A tryptophan on a β-strand marked one side of the binding site on the target, a HicB family protein from a Rhodococcus toxin-antitoxin system. The binder was an 88-residue helical minibinder. All structures and binding effects described here were predicted by computation, and none was measured.

Target sequence: MSTTYTVSVTRDGEWWMVAVPELDALTQARRLGDVDTAARELVALETGTALDEVSIDVHVELTAGDGDLTARVADLRARRERIEVEEAKVRDDTATFARELAAARVPVRDIATLLGVTFHRVSRLVNT

Starting binder sequence: MNKEEFKEKLRALIKKLLEKGPEDPESKQEVLDAMLSYDDKDEALDIFREVQSEVIEELKAAKDPKSFKKLKSLHKQLFPIAMEFKAN

In silico complex, binder last:
């Protein structure tokens, strides 16, 4: 069972400081996008673990506003993902419903009104 | 001393420190003294960290046991120097 190491990331000057407190280890990265790699390499170095077996939990802390930036970013990303999932569900349900209504001989124009989508969209859904 | 001359001086001192090994306080003090002698404190720290990162990449590229040992030593020796510099 692999250990997951906590990684604390802070901004200092022009650098992202990357700490692994459990290992009493520190490194740095110029770009935020390089932090994950830098942290994994540091853990691998300190523990002798293969790089692809390293497990980390990264927390980015900034002084912009009150609170954990990592948690705020994670929340926004999770909300965006949920929106994407719901949009896909609505798209699929709309297509299914349009085809059911067409099978019930509802005119394409009326299907478009019922579902709140364009006539051309309904026509495409029911003719394919 | 300009930025380029300072950066090259730091690189030479850091490489000397890594060659001497982890228990050479004279080499450590030489790095700190060079940083303290540079006019712009914030720029000195930025250049130090840039050099440190460049040396890390060089040691990683070598991919031999001696370089990995230096990498471990580098992380333990150089970050405290940055902290001591900031405290002054």
């Amino acid at each position: 069972m692999s250990t997951t190491y906590t990684v604390s990331v802070t901004r200092d000057g022009e650098w992202w400081m990357v700490a692994v407190p459990e290992l009493d280890a520190l490194t740095q990265a110029r770009r935020l996008g390089d932090v994950d790699t830098a942290a994994r390499e540091l853990v691998a170095l300190e523990t002798g673990t293969a790089l692809d077996e390293v497990s980390i939990d990264v927390h980015v802390e900034l002084t912009a506003g009150d609170g954990d930036l990592t948690a705020r970013v994670a929340d926004l990303r999770a909300r965006r993902e949920r929106i994407e999932v719901e949009e896909a569900k609505v798209r699929d349900d709309t297509a299914t419903f349009a085809r059911e209504l067409a099978a019930a001989r509802v005119p394409v124009r009326d299907i478009a009104t019922l579902l709140g989508v364009t006539f051309h969209r309904v026509s495409r859904l029911v003719n394919t | 001393m300009n930025k380029e001359e300072f950066k090259e001086k730091l690189r030479a001192l850091i490489k000397k420190l890594l060659e001497k090994g982890p228990e050479d306080p004279e080499s450590k003090q030489e790095v700190l003294d060079a940083m303290l002698s540079y006019d712009d404190k914030d720029e000195a720290l930025d250049i130090f960290r840039e050099v440190q990162s460049e040396v890390i990449e060089e040691l990683k590229a070598a991919k031999d046991p001696k370089s990995f040992k230096k990498l471990k030593s580098l992380h333990k020796q150089l970050f405290p120097i940055a902290m001591e510099f900031k405290a002054n």

In the starting model, binder helix 3 placed D46, R49 and S53 around that tryptophan, target W15. From binder helix 4, F79 rested on the target's strands, while L71 and K72 met target L45 on a helix. Each design was compared with its parent, the best design up to that point.

Design 1 carried I56→F in helix 3, where the isoleucine had only grazed target T27. The mutation was expected to enhance affinity, and this design became the parent. F56 packed against target L45, suggesting that the larger ring reached a hydrophobic surface that isoleucine could not. Binder H75 and K76 also exchanged their hydrogen bonds to the target backbone for a hydrogen bond to target T27 and a salt bridge with target E46, respectively.

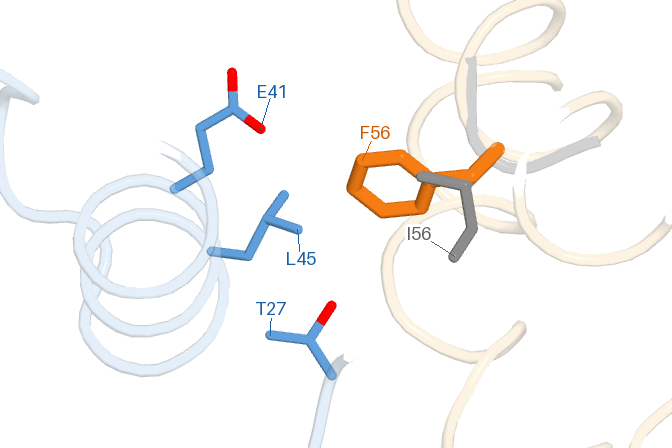
I56→F is shown with target T27, E41 and L45, with the old side chain in gray, the new one in orange and target residues in blue. The close-ups each come from a single predicted structure, whose polar contacts are dashed; the text counts only contacts that most of the models share.

Design 2 combined R49→K, L71→W, K76→Y and F79→Q. On the target, the arginine had paired with D12 and contacted W15, M17 and Q28, the leucine had touched L45, the lysine had paired with E46, and the phenylalanine had covered M17, L26, T27 and Q28. The set was expected to reduce affinity greatly and was discarded. No reliable binding arrangement emerged, and the loss could not be assigned to any one mutation.

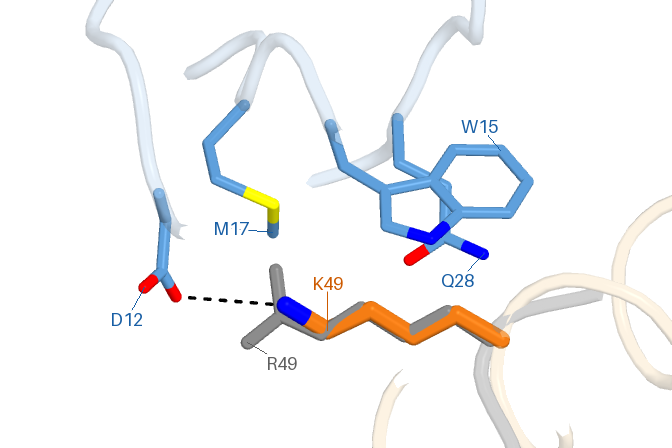
R49→K is shown with target D12, W15, M17 and Q28.

Design 3 introduced R49→N, S53→L, K76→H and F79→L. It altered the partners of target D12 and E46, the ring over the strands, and a serine that had touched target W15 and hydrogen-bonded to target Q28. A large reduction in affinity was expected, so the parent stayed. The binder could not be placed with confidence, perhaps because salt bridges and aromatic packing were removed together.

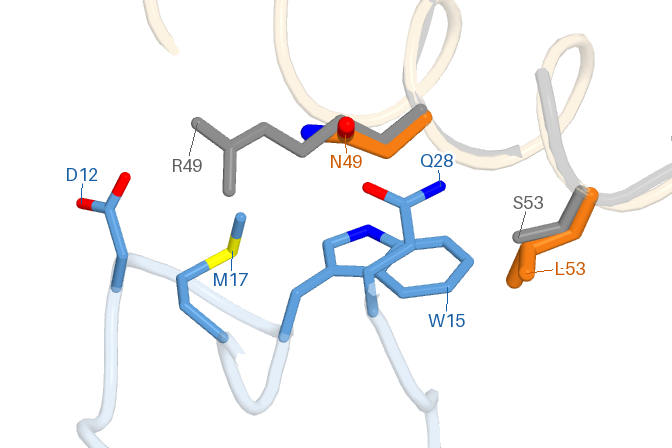
R49→N and S53→L are overlaid on the parent's pose, with target D12, W15, M17 and Q28.

In design 4, F68→L replaced a helix 4 ring that lay against target L45. Expected affinity was essentially unchanged, and the mutation was not kept. The leucine only brushed target L45, while binder R49 gained a hydrogen bond to target Q28. Close packing from position 68 appeared dispensable, possibly because other binder residues also covered that leucine.

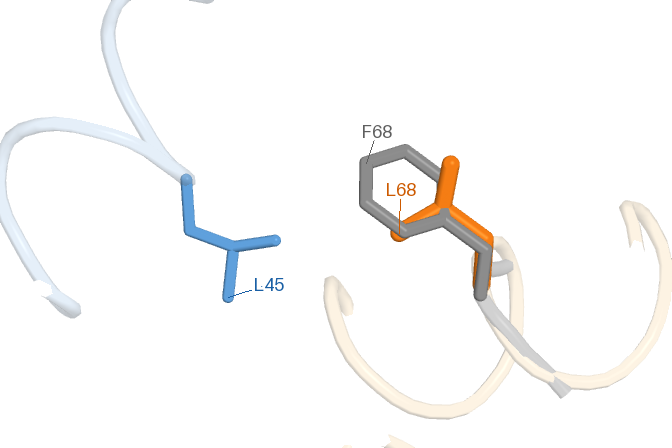
F68→L is shown with target L45.

Design 5 made H75→L in helix 4, where the histidine had both packed against and hydrogen-bonded to target T27. Little change in affinity was expected, and the parent was retained. The leucine lightly touched target L26, T27, L42 and L45. Elsewhere, binder E50 gained a salt bridge with target R30, and binder S53 lost its hydrogen bond to target Q28. The histidine's hydrogen bond therefore seemed replaceable.

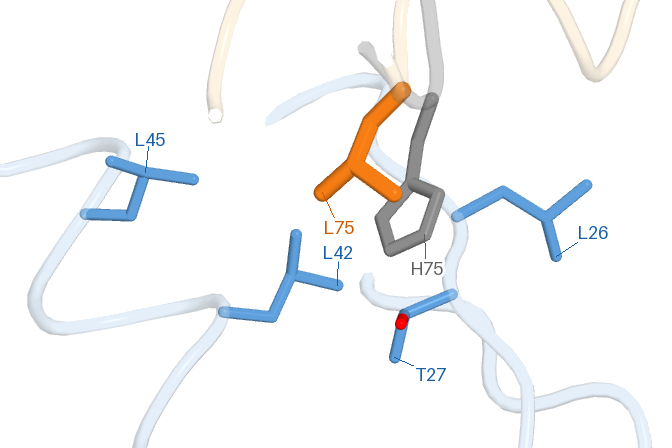
H75→L is shown with target L26, T27, L42 and L45.

In design 6, Q77→N shortened a helix 4 residue that had no persistent contact with the target. This was expected to reduce affinity and was dropped. The asparagine made no lasting contact either, so the interface did not explain the result. Its lower helix propensity was one possible cause.

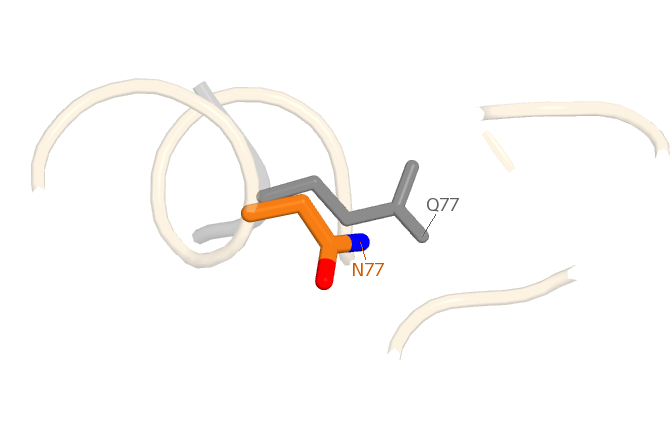
Q77→N is shown, with no target residue near enough to be drawn.

Design 7 carried S53→D at the helix 3 serine that contacted target W15 and Q28. Affinity was expected to fall sharply, and the serine was kept. The aspartate still touched target W15 but lacked the hydrogen bond to target Q28, and binder D46 lost its contacts with target E14, W15 and R30. A charge in this position may have been costly to desolvate, unsettling the neighboring interactions.

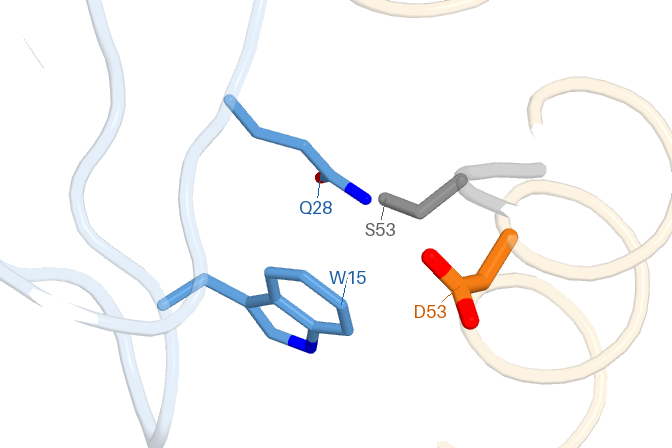
S53→D is shown with target W15 and Q28.

Design 8 combined D46→L, F68→V, H75→Y and F79→L. The aspartate had touched target E14, hydrogen-bonded to target W15 and paired with target R30, while the others had met target L45, T27 and the strand surface, respectively. The combination was expected to reduce affinity severely and was rejected. Its pose was uncertain. Leucine could not have reproduced the aspartate's polar bonds, although its share of the loss was unknown.

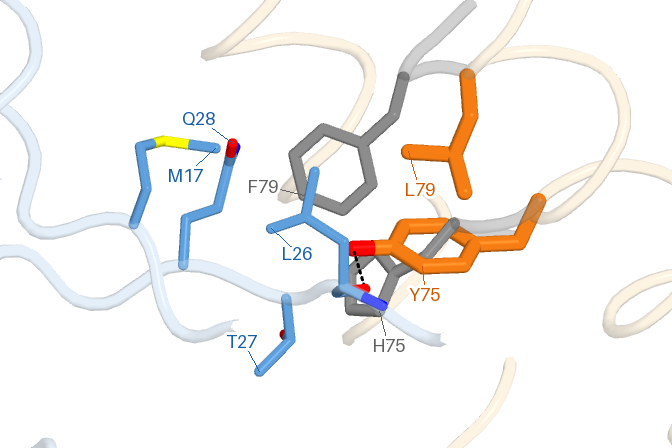
F79→L and H75→Y are shown with target M17, L26, T27 and Q28.

Design 9 changed residues that contacted target W15, through D46→T and S53→D, and residues that contacted target L45, through F56→V and F68→K. Expected affinity dropped far below that of the parent, which stayed. Binder K68 still reached target L45, but T46 only skimmed target W15, D53 only skimmed target Q28, and V56 held no stable contact. Both ends of the interface appeared to have loosened.

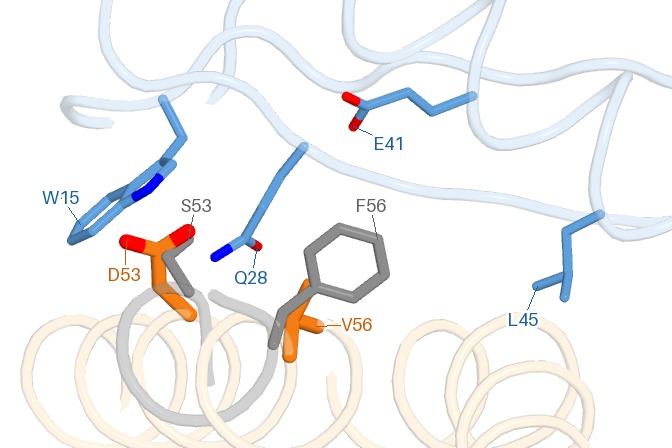
S53→D and F56→V are shown with target W15, Q28, E41 and L45.

Design 10 isolated R49→K, at the helix 3 arginine that spanned target D12, W15, M17 and Q28. This mutation alone was expected to reduce affinity greatly and was not adopted. No dependable pose remained, so positive charge was apparently insufficient. Arginine's flat guanidinium group can pair with a carboxylate while lying against an aromatic ring, which lysine probably could not match here.

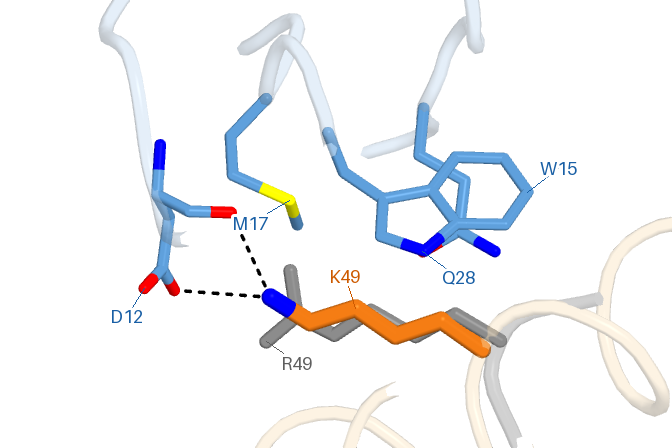
R49→K is shown beside target D12, W15, M17 and Q28.

In design 11, H75→T replaced the histidine on target T27. A steep reduction in affinity was expected, and the histidine stayed. The binder's placement became uncertain. Since leucine had been tolerated, the likelier problem was threonine's short reach or its β-branched shape, which suits helices poorly.

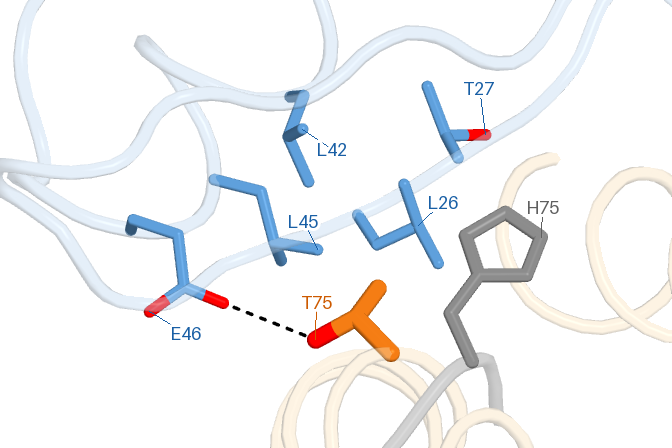
H75→T is shown with target L26, T27, L42, L45 and E46.

Design 12 joined S53→D and F56→V, at residues contacting target W15, Q28 and L45, with K66→E and N88→Q, at residues without regular target contacts. It was expected to reduce affinity markedly and was set aside. Binder D53 touched target W15 without bonding to target Q28, and the other new residues did not engage the target. S53→D could have accounted for the loss, judging from design 7, and the missing ring at position 56 may have added to it.

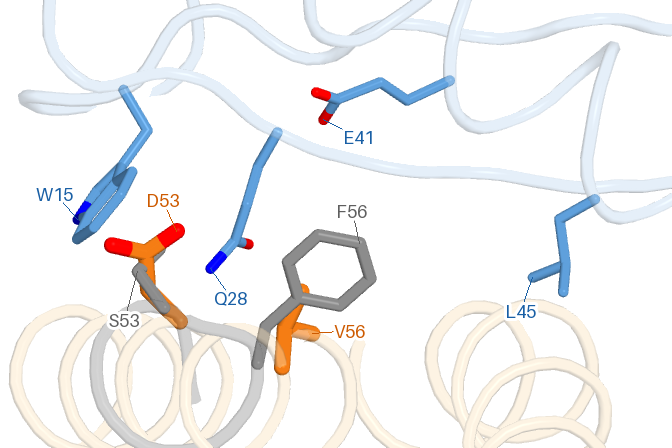
S53→D and F56→V are shown beside target W15, Q28, E41 and L45.

Design 13 made F79→A at the helix 4 ring that covered target M17, L26, T27 and Q28. The expected reduction in affinity was large, and the parent was kept. Alanine retained only a glancing contact with target L26. A methyl group probably left exposed much of the surface that the ring had buried.

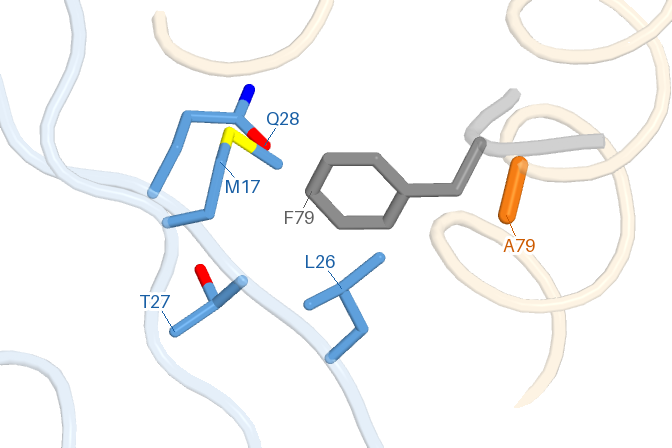
F79→A is shown with target M17, L26, T27 and Q28.

Design 14 comprised D46→F, Q52→Y, F56→N and K76→G. On the target, the aspartate had engaged E14, W15 and R30, the glutamine had grazed Q28, the phenylalanine had rested on L45, and the lysine had paired with E46. Together the mutations were expected to reduce affinity greatly, and none was kept. No trustworthy pose was found. Lost salt bridges, lost packing and a glycine within helix 4 were all plausible contributors.

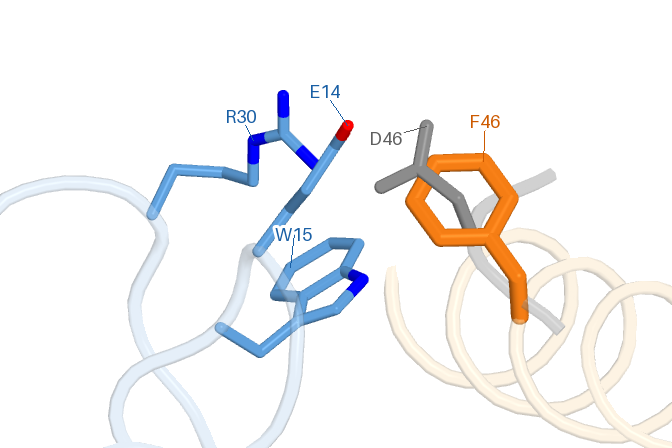
D46→F is shown with target E14, W15 and R30.

Design 15 carried R49→Y and S53→T, at residues on target W15 and Q28, along with F68→I and F79→E, at the rings on target L45 and the strands. Affinity was expected to be much reduced, leaving the parent in place. Binder Y49 packed against target W15 and M17 but offered target D12 a hydrogen bond instead of a salt bridge, and binder E79 contacted only target L26. Because T53 preserved the serine's contacts, positions 49 and 79 were the likelier sources of the loss.

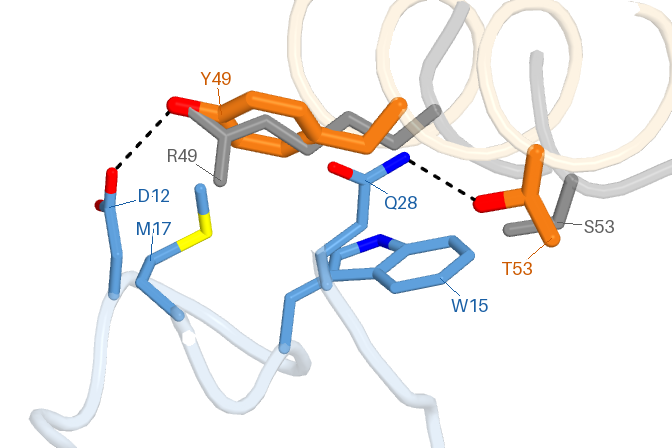
R49→Y and S53→T are shown with target D12, W15, M17 and Q28.

In design 16, F79→Y added a hydroxyl to the ring on target M17, L26, T27 and Q28. The addition was expected to reduce affinity sharply and was not retained. Tyrosine packed against target L26 alone. The site seemed to lack either room or a polar partner for the hydroxyl, which may have displaced the ring.

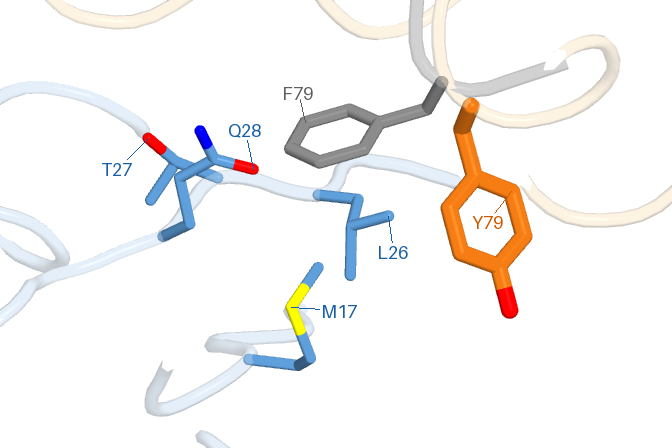
F79→Y is shown with target M17, L26, T27 and Q28.

Design 17 combined Q29→R, S53→T, K60→F and K66→E. Binder S53 had contacted target W15 and Q28, and K60 in helix 3 had formed a salt bridge with target E41, whereas binder Q29 and K66 had no consistent partners on the target. The set was expected to enhance affinity, and this design became the parent. Binder T53 kept the serine's contacts, F60 packed against target E41 and L51, and R29 and E66 stayed unengaged. Binder E50 gained packing with target W15 and a salt bridge with target R30, while R49 gained a hydrogen bond to target Q28 and left target M17. Broader packing may have outweighed the lost lysine salt bridge, but no mutation could be credited alone.

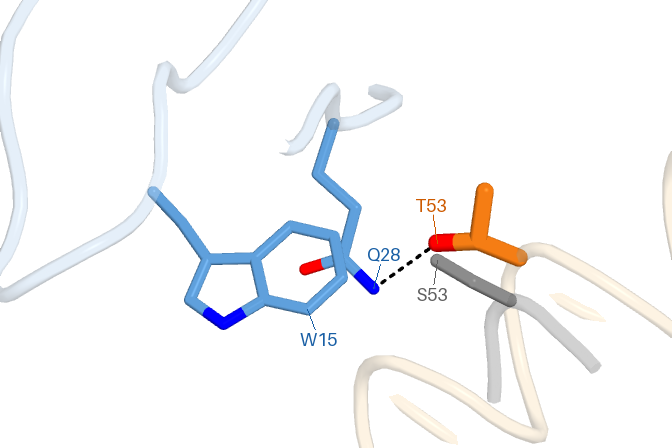
S53→T is shown with target W15 and Q28.

Design 18 applied D46→H, R49→T, E50→V and T53→Q to the new parent. All of the replaced residues had contacted target W15, and among them they had bonded to target D12, Q28 and R30. A severe reduction in affinity was expected, and the design was discarded. It had no well-defined pose, consistent with dismantling the polar network around the tryptophan.

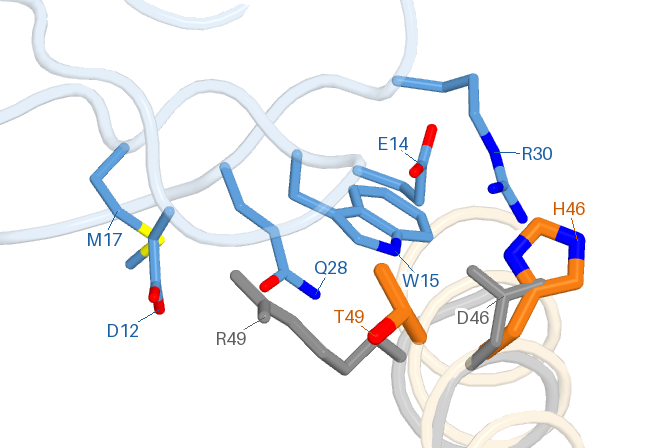
R49→T and D46→H are overlaid on the parent's pose, with target D12, E14, W15, M17, Q28 and R30.

Design 19 introduced R49→L, E50→Y, Q52→L and F79→Q. These replaced the salt-bridge partners of target D12 and R30, a glutamine now hydrogen-bonded to target Q28, and the ring over the strands. The mutations were expected to reduce affinity greatly, and the parent stood. The complex could not be modelled reliably, in keeping with the sensitivity of positions 49 and 79 to single mutations.

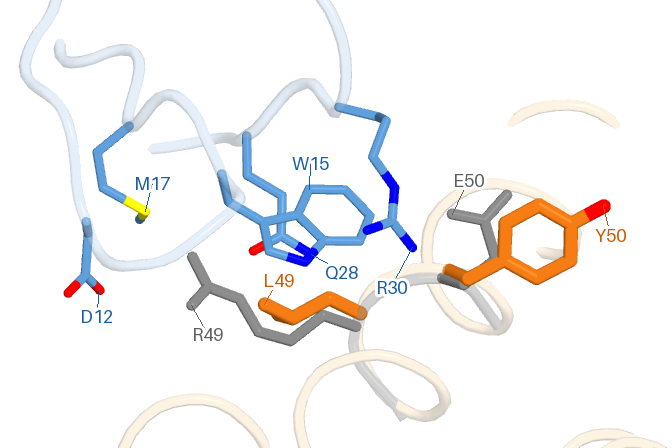
R49→L and E50→Y are overlaid on the parent's pose, with target D12, W15, M17, Q28 and R30.

Design 17 was the best overall, carrying Q29→R, S53→T, I56→F, K60→F and K66→E. Its interface was predicted with confidence, and its expected affinity was far above that of the starting binder.

Final binder sequence: MNKEEFKEKLRALIKKLLEKGPEDPESKREVLDAMLSYDDKDEALDIFREVQTEVFEELFAAKDPESFKKLKSLHKQLFPIAMEFKAN

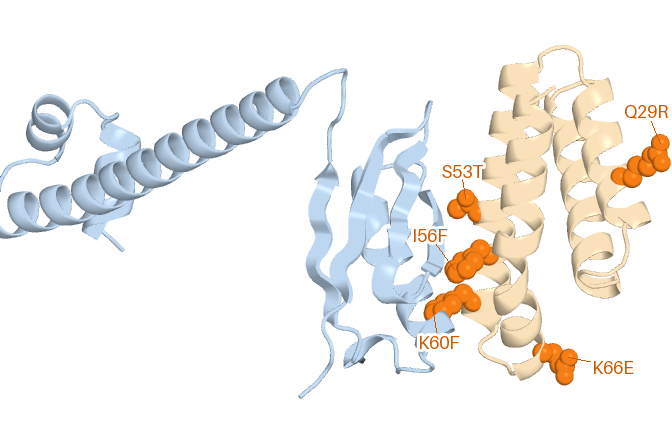
The final complex is shown with the target in pale blue, the binder in pale orange and the side chains that differ from the start as orange spheres.

Against this target, the predictions favored an arginine at binder position 49, linking target D12, W15 and Q28, and a phenylalanine at 79, covering target M17, L26, T27 and Q28. Even the close substitutes lysine and tyrosine, respectively, were strongly disfavored. Around target W15, they favored a small, neutral hydroxyl residue at 53. The best design also had acidic residues at 46 and 50 facing target R30, although neither position was changed alone. Toward target E41, L45 and L51, the predictions favored phenylalanine at 56 and, as part of a combination, at 60. Leucine was tolerated at 68 and 75. The predictions argued against aspartate at 53, threonine at 75, asparagine at 77 and alanine at 79, and against replacing the polar contacts around the tryptophan wholesale.